# An antibody Fv at the helical face of an ACT domain-containing protein

A glutamate on a helix of the target, an ACT domain-containing protein from Azotobacter chroococcum, lay where the two chains of an antibody Fv met. Acidic neighbors ran along the same helix, with arginines to either side.

Target sequence: MRIKILCQNRVGLLRDILDLLLESGVDVVRGEVGGEQGEAIYLACPDLVDQQLQALMPRLKGIGGVSEVEPLPGERRCGDADALPGGFSLDGSLGEIVGRFEKAVLQRLLGEYPSSRLLARRLGVSHTTIANKLRQHGLGRE

Starting Fv: VH: QVQLQQPGSELVRPGASVKLSCKASGYGFGIFLEHWVKQRPGQGLEWIGNIKSKKGRTNYNEKFKRKATLTVDTSSNTAYMELSSLTSEDSAVYFCTVIVMEYWGQGTSVTVSS VL: DVVMTQTPLSLPVSLGDQASISCRSSQSLDDEDYPPKVHWYLQKPGQSPKLLIYKVSIRISGVPDRFSGSGSGTDFTLKISRVEAEDLGVYFCSQSDIRGATFGGGTKLEIK

Predicted structure:
């Protein structure tokens, strides 16, 4: 199954989602960030079925920033677009996965919020935190 | 609703084995990690291990690796824990739990008595 | 292996008191800017444990707001602002990861 998570993106959102899914035993094999401001997260969970998604729903919707969670109709739509600019690999440690997601979100938001000060306001964190993350991901100036 | 059903008690002899069951309902196929936890009378909780319901991938607490064997039957949506070579130290309540240990069975009280 | 040490082992209170329970890990549980996977449970006599607080501070649905969790690094705290009779029992902290979990030794919240 693939699921679509509508969200108001924040620092730590994907981490909280993956913590719940992976510690519950749900395998996630692919992710993608959608929307102009990263307000959609698509996760490919191959073994997940409707009844199990409904069992997780209260916890998923309880994650701060999550507004809707829905199964996606059809098959292989996300898999056909593995190379989409918003796609991210689930290889490596959880920290590495979350880092790739952060980079994808920051890249999208830099188009509308081109400074660390504007990004900090948009994401609800300190200017210093955003400056450090931009530098960490190679999105800041030298 | 997510529910886990366990038998109430088991009386067993030292040196024997016992196979404890945990039947899940309220979610279809058991893809969730099923955890087992031991509680001796008047003592805390000890994590024994977990199993992913399909294909039986397991992780064990090293303390229980030679004591407990976790299996699943996906057709009946039931997890099992077999405890071997029972001693009085194995007398305890054994719980199963799922979804980051949010949903718990009522526990099975195992009494090892000669 | 992470060891979780709870204090106190017994906490006698009067109804309406504030209660505070401490949990210390043998090593830092910090993971960059993310909350550690430290959880709090209540077990009433003859019952299974009930999850109260997930990942340091997130209350599970239906848990009253008089329960609050906090902490980072090695030090974690559960607070109950006004103890009610239904809050009596044994409290456990835990930490988890994908490979397993460990529990604190428990704190019995009981009437003076």
């Amino acid at each position: 199954m693939r699921i679509k998570i509508l969200c108001q993106n924040r620092v730590g959102l994907l981490r909280d989602i993956l913590d719940l899914l992976l510690e519950s035993g749900v395998d996630v094999v692919r992710g993608e960030v959608g929307g102009e401001q990263g307000e959609a997260i698509y996760l490919a969970c191959p073994d997940l079925v409707d009844q199990q998604l409904q069992a997780l729903m209260p916890r998923l919707k309880g994650i701060g920033g999550v507004s809707e969670v829905e199964p996606l109709p059809g098959e292989r739509r996300c898999g056909d677009a593995d190379a989409l600019p918003g796609g991210f690999s689930l290889d490596g440690s959880l920290g590495e996965i979350v880092g790739r997601f952060e980079k994808a979100v920051l890249q999208r938001l830099l188009g509308e919020y081109p400074s660390s000060r504007l990004l900090a306001r948009r994401l609800g964190v300190s200017h210093t935190t955003i400056a450090n993350k931009l530098r960490q991901h190679g999105l800041g100036r030298e | 609703q997510v529910q886990l059903q366990q038998p109430g008690s088991e009386l067993v002899r030292p040196g024997a084995s016992v196979k404890l069951s945990c039947k899940a309902s309220g979610y279809g196929f058991g893809i969730f990690l099923e955890h087992w936890v031991k509680q001796r009378p008047g003592q805390g909780l000890e994590w024994i291990g977990n199993i992913k319901s399909k294909k039986g991938r397991t992780n064990y607490n090293e303390k229980f690796k030679r004591k407990a064997t976790l299996t699943v039957d996906t057709s009946s949506n039931t997890a099992y824990m077999e405890l071997s070579s029972l001693t009085s130290e194995d007398s305890a309540v054994y719980f199963c739990t799922v979804i980051v240990m949010e949903y718990w069975g009522q526990g099975t009280s195992v009494t090892v008595s000669s | 292996d992470v060891v979780m040490t709870q204090t106190p082992l017994s906490l006698p209170v009067s109804l309406g008191d504030q209660a505070s329970i401490s949990c210390r890990s043998s090593q830092s549980l910090d993971d960059e800017d993310y909350p550690p996977k430290v959880h709090w449970y209540l077990q009433k006599p003859g019952q299974s444990p009930k999850l109260l607080i997930y990942k340091v501070s997130i209350r599970i649905s239906g848990v009253p707001d008089r329960f609050s969790g906090s902490g980072s690094g090695t030090d974690f705290t559960l607070k109950i602002s006004r103890v009610e009779a239904e809050d009596l029992g044994v409290y456990f902290c835990s930490q988890s990861d994908i490979r397993g979990a460990t529990f604190g030794g428990g704190t019995k919240l009981e009437i003076k």

All structures and effects here were computed, with outcomes drawn from a model's rating of each predicted interface, and none was measured. Numbering is sequential within each chain, and binder residues carry the label VH or VL.

## CDR-H1 and its neighbors

The first candidate combined VH F32->L + VH R57->Y. The CDR-H1 phenylalanine had rested against the target's S24, V26, Q52, A55 and L56, while the CDR-H2 arginine had no steady partner. Association was predicted to be favored over the starting design, and both mutations were kept. The leucine touched V26 and Q52, VH I99 reached L56, and the tyrosine made no lasting contact. A smaller side chain may have let neighbors settle closer, but neither mutation was tested alone.

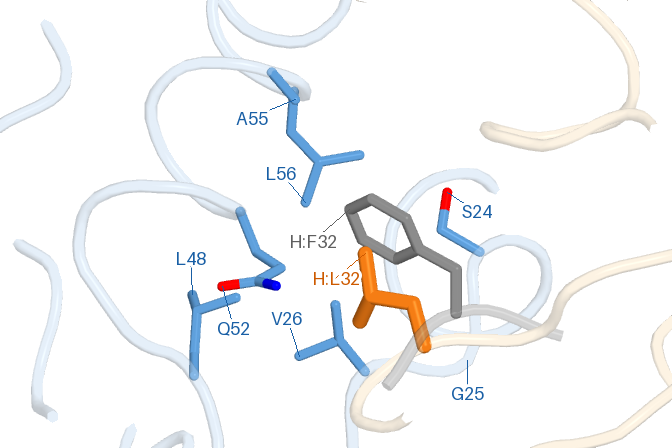
VH F32->L near the target's V26, Q52 and L56, with the old side chain gray, the new one orange and target residues blue. Here and below, any dashes link polar atoms that lie close in one sampled model; the text follows the consensus of the predictions, so the two can differ.

VH L32->F + VL D31->E replaced that leucine and a CDR-L1 aspartate that was packed and salt-bridged against the target's R15. The prediction was a far worse binder than the best design so far. The ring regained A55 and L56 as VH I99 lost L56, and the glutamate kept the salt bridge without the packing. Either change could have been responsible.

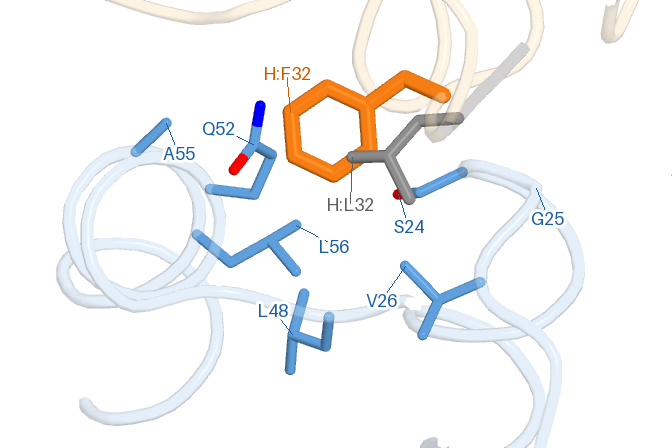
VH L32->F beside the target's V26, Q52, A55 and L56.

## The charged helices and the loops facing them

VH I99->K + VL Y54->L altered a CDR-H3 isoleucine lying on the target's L56 and a framework tyrosine lying on R59. Together they sharply decreased predicted affinity, and no reliable binding arrangement emerged. A positive charge beside leucine and arginine could be costly, as could losing the ring against R59, but the effects could not be separated.

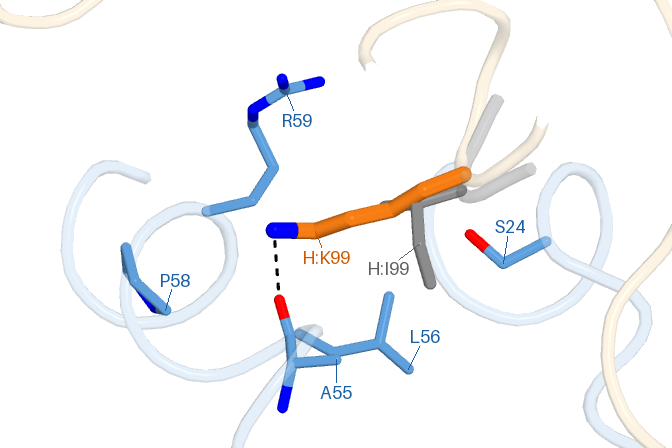
VH I99->K near the target's A55, L56 and R59.

VL K37->A removed a CDR-L1 lysine that touched the target's D19 and E23 and formed a salt bridge with D19, though it also sat near the like-charged R15. The model indicated a major setback and could not place the Fv with confidence. Pairing with the acidic helix probably outweighed any repulsion from R15.

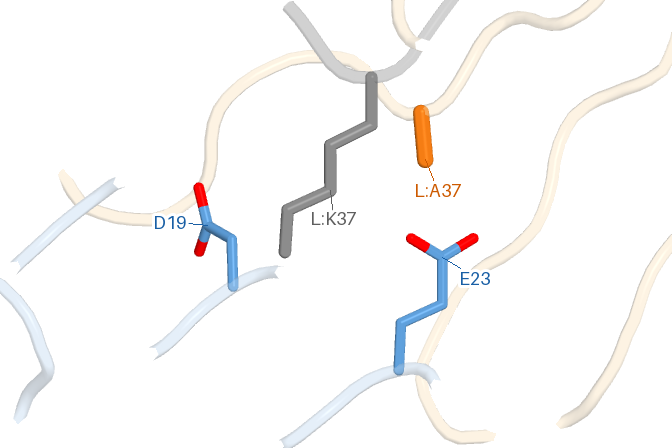
VL K37->A opposite the target's D19 and E23.

VH E34->T changed a CDR-H1 glutamate with no steady target contact. Predicted association was strongly disfavored relative to the best design so far. The threonine made no steady contact either, but VH L32 lost V26 and VH I31 lost V49, while the salt bridge to D47 passed from VH K55 to VH K54. The glutamate may have supported the loops indirectly.

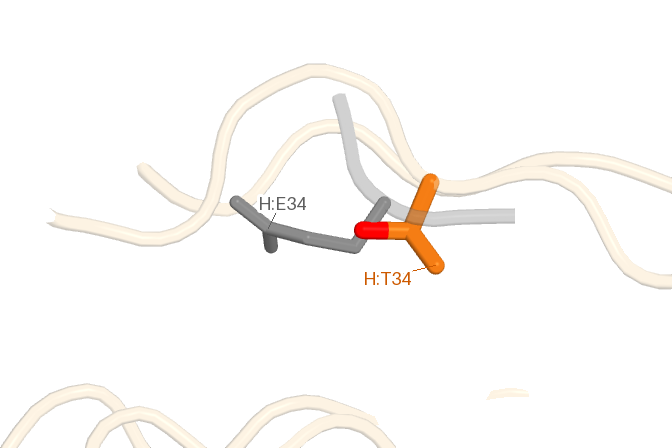
VH E34->T, with no target residue close enough to be drawn.

VH V100->A shortened a CDR-H3 side chain that pressed on the target's E23 and S24. This was modelled as a better binder and carried forward. The alanine still touched E23, its backbone hydrogen-bonded to S24, and VL Y54 gained a hydrogen bond to E23. Removing the branched side chain probably allowed a closer approach to the helix.

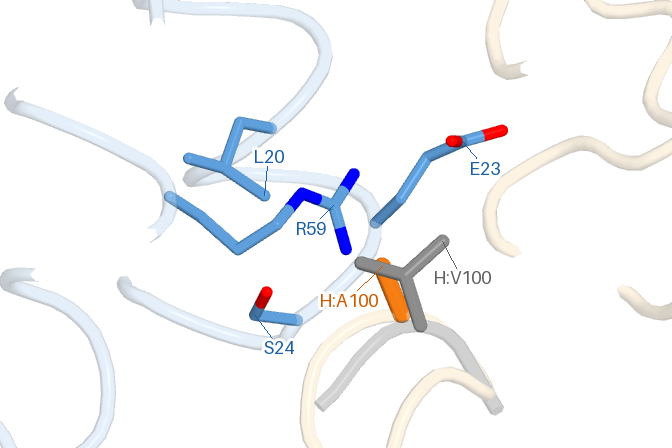
VH V100->A near the target's L20, E23, S24 and R59.

## CDR-H1 along Q51 and Q52

VH I31->L exchanged an isoleucine touching the target's D47, V49 and Q52 for its isomer. The change decreased predicted affinity. Leucine retained V49 and Q52 but lost D47, suggesting that branching close to the backbone suited this target loop.

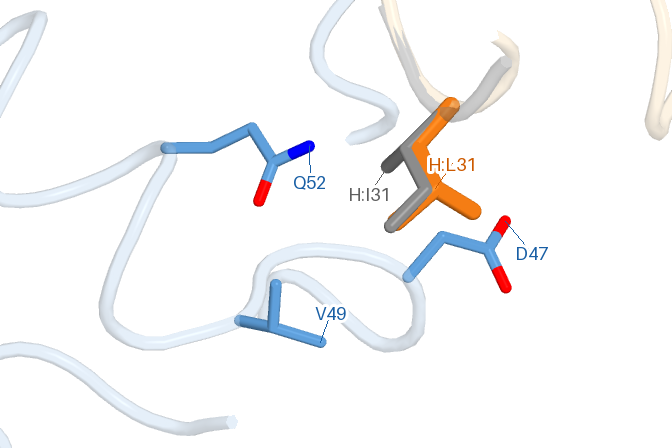
VH I31->L beside the target's D47, V49 and Q52.

VH F29->L replaced a ring that had no steady target contact. The computed result was a setback. Leucine also stayed clear of the target, and small shifts elsewhere offered no clear explanation. A phenylalanine here often supports CDR-H1 from within, a role leucine may have filled less well.

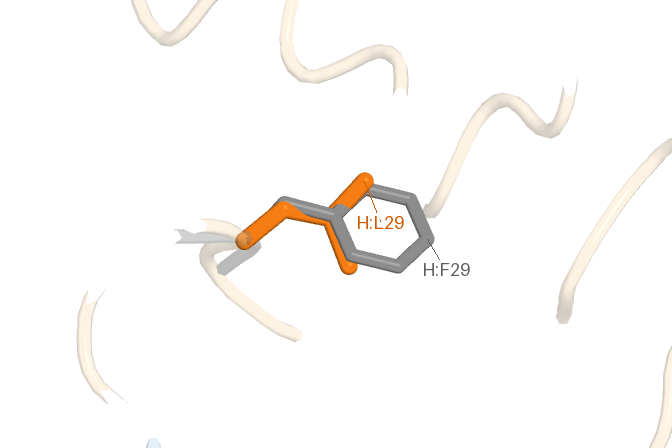
VH F29->L, with no target residue near enough to be shown.

VH Y27->F + VH L32->Y changed a tyrosine that grazed the target's Q51 and A55 and the leucine on V26 and Q52. Association was predicted to be strongly disfavored. The new phenylalanine remained peripheral, while the new tyrosine spread onto S24 and L56 and hydrogen-bonded to the Q52 backbone. Meanwhile VH G28 lost its backbone bond to Q51, and VH I99 again lost L56. Crowding at VH position 32 was plausible, although the paired mutation left the cause uncertain.

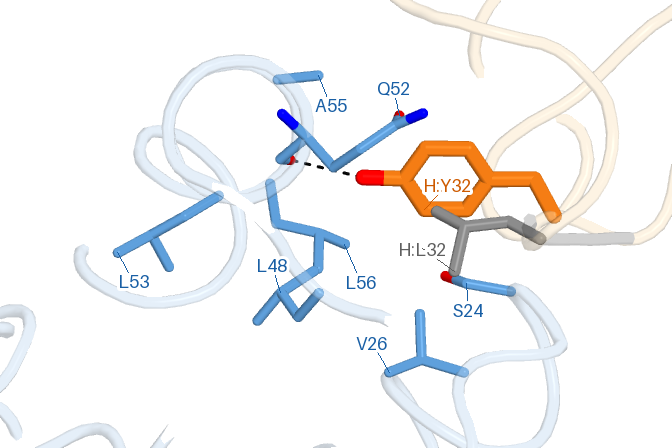
VH L32->Y among the target's S24, V26, Q52 and L56.

## CDR-H3 at R59

VH E102->S removed a glutamate that lay against the target's R59 and formed a salt bridge with it. The candidate was predicted to bind better and became the best design so far. Serine hydrogen-bonded to R59 and packed against it, VL Y54 also settled on that arginine, and VH Y103 bonded to the A55 backbone. An exposed salt bridge competes with water, and the shorter polar residue may have offered more by making room for its neighbors.

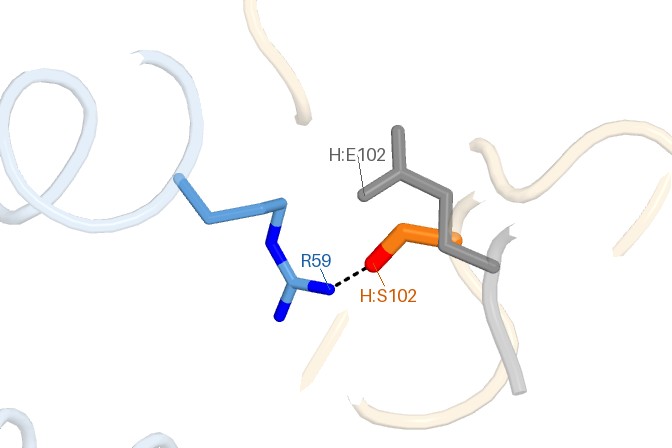
VH E102->S beside the target's R59.

## The CDR-H1 and CDR-L1 surfaces

VH I31->V trimmed the isoleucine, which now touched the target's D47 and Q52. Predicted affinity was essentially unaltered, and isoleucine was retained. Valine lost Q52 but kept D47. Unlike leucine, it shares isoleucine's branching near the backbone, which may explain the tolerance.

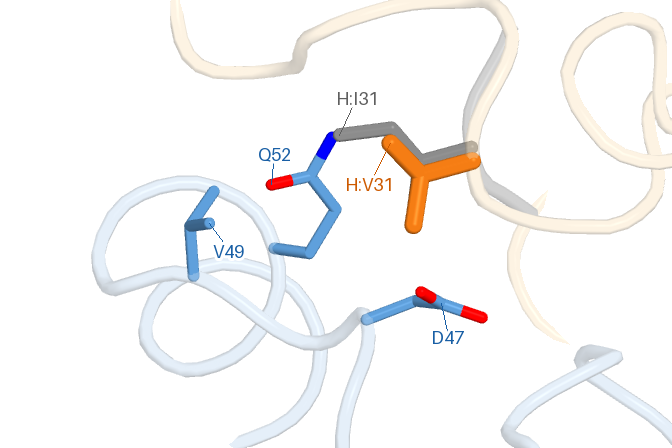
VH I31->V near the target's D47, V49 and Q52.

VH L33->Y enlarged a residue that lay on the target's S24 and G25 and made a backbone-to-backbone hydrogen bond with S24. The model rated it a wash, and it was not adopted. Tyrosine preserved those contacts, consistent with an interaction that depended largely on the main chain.

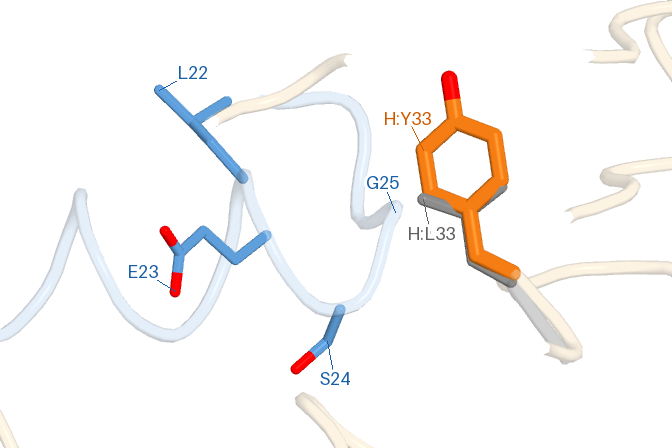
VH L33->Y next to the target's E23, S24 and G25.

VH L32->D put a charge in place of the leucine on the target's V26 and Q52. Computed association was strongly disfavored relative to the best design so far. Aspartate hydrogen-bonded to Q52 but gave up the packing. That bond probably could not repay the lost nonpolar contact and the cost of drawing a carboxylate out of water.

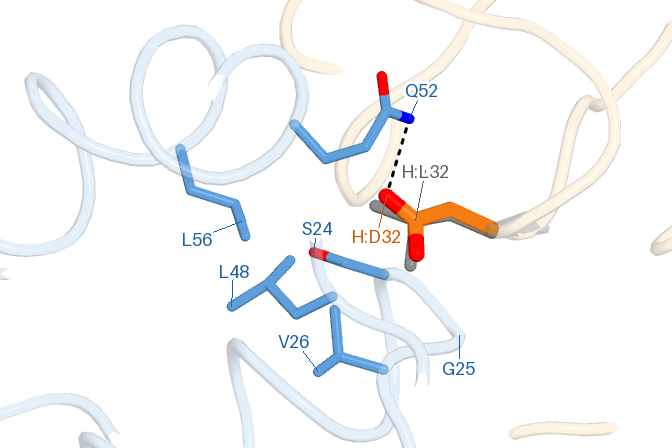
VH L32->D facing the target's V26, L48, Q52 and L56.

VH G26->P replaced a CDR-H1 glycine that only brushed the target's Q51 and A55. The prediction was a worse binder. Proline grazed Q51, and VH G28 lost its backbone bonds to Q51 and Q52, while VH Y27 and VH F29 bonded to Q51 instead. The rigid ring apparently forced a less suitable loop shape.

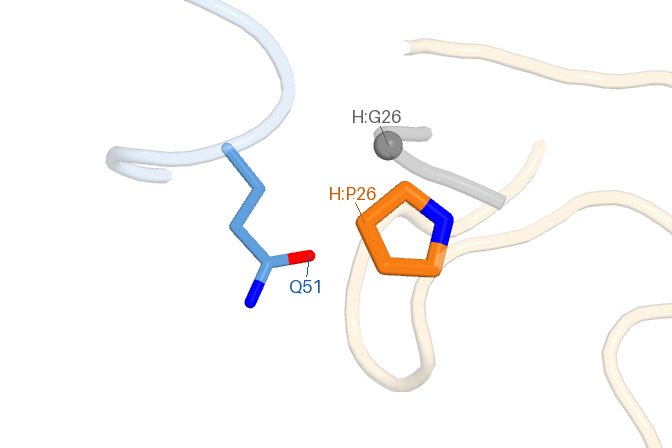
VH G26->P near the target's Q51.

VL Y34->V removed a CDR-L1 ring resting on the target's G12, R15 and V98. Predicted affinity stayed about the same, and the tyrosine was kept. Valine touched only R15, suggesting that the wider contacts contributed little.

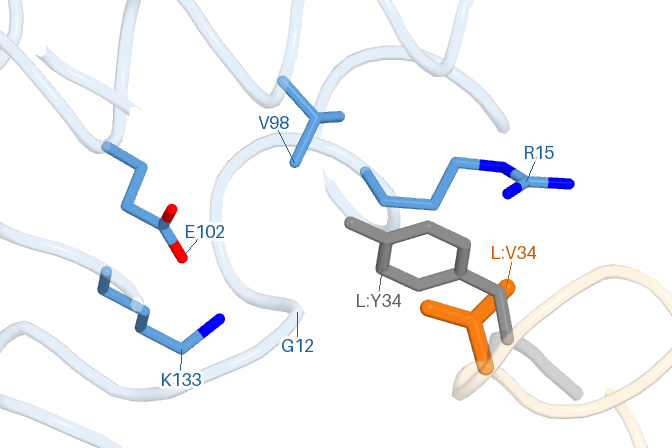
VL Y34->V near the target's G12, R15 and V98.

## What the predictions favored

The best design overall carried VH F32->L + VH R57->Y + VH V100->A + VH E102->S. It was predicted to bind far better than the starting Fv, with a confidently modelled interface.

Final Fv: VH: QVQLQQPGSELVRPGASVKLSCKASGYGFGILLEHWVKQRPGQGLEWIGNIKSKKGYTNYNEKFKRKATLTVDTSSNTAYMELSSLTSEDSAVYFCTVIAMSYWGQGTSVTVSS VL: DVVMTQTPLSLPVSLGDQASISCRSSQSLDDEDYPPKVHWYLQKPGQSPKLLIYKVSIRISGVPDRFSGSGSGTDFTLKISRVEAEDLGVYFCSQSDIRGATFGGGTKLEIK

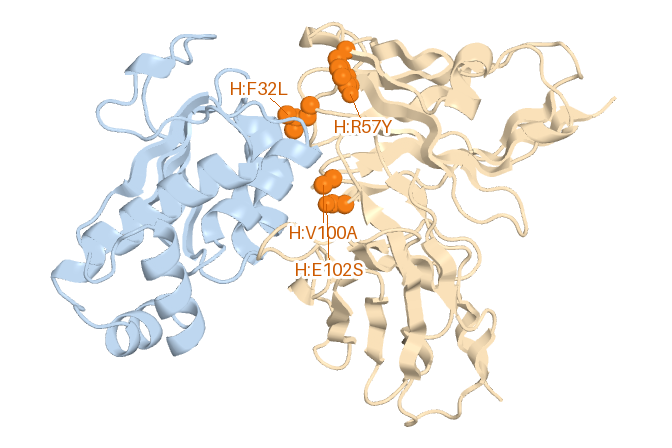
The final complex, with the target pale blue, the binder pale orange and side chains that differ from the start as orange spheres.

The predictions favored positive charge against the target's acidic helix, where VL K37 paired with D19 and VL K55 with D16 and D19. In CDR-H3 they favored small residues: alanine at VH 100 against E23 and S24, and serine at VH 102 against R59. VH I99 and VL Y54 packed alongside, though they were tested only together.

CDR-H1 fared best with leucine at VH 32 against V26 and Q52, isoleucine or valine at VH 31 against D47, and backbone bonds from VH G28 to Q51 and Q52. VH 33 and VL 34 each tolerated the alternative tried.

The computed results argued against removing VL K37, placing an acid at VH 32 or stiffening VH 26 with proline. They also discouraged a ring at VH 32, although that evidence came from paired mutations. VH F29 and VH E34 were best left alone, even though neither steadily touched the target.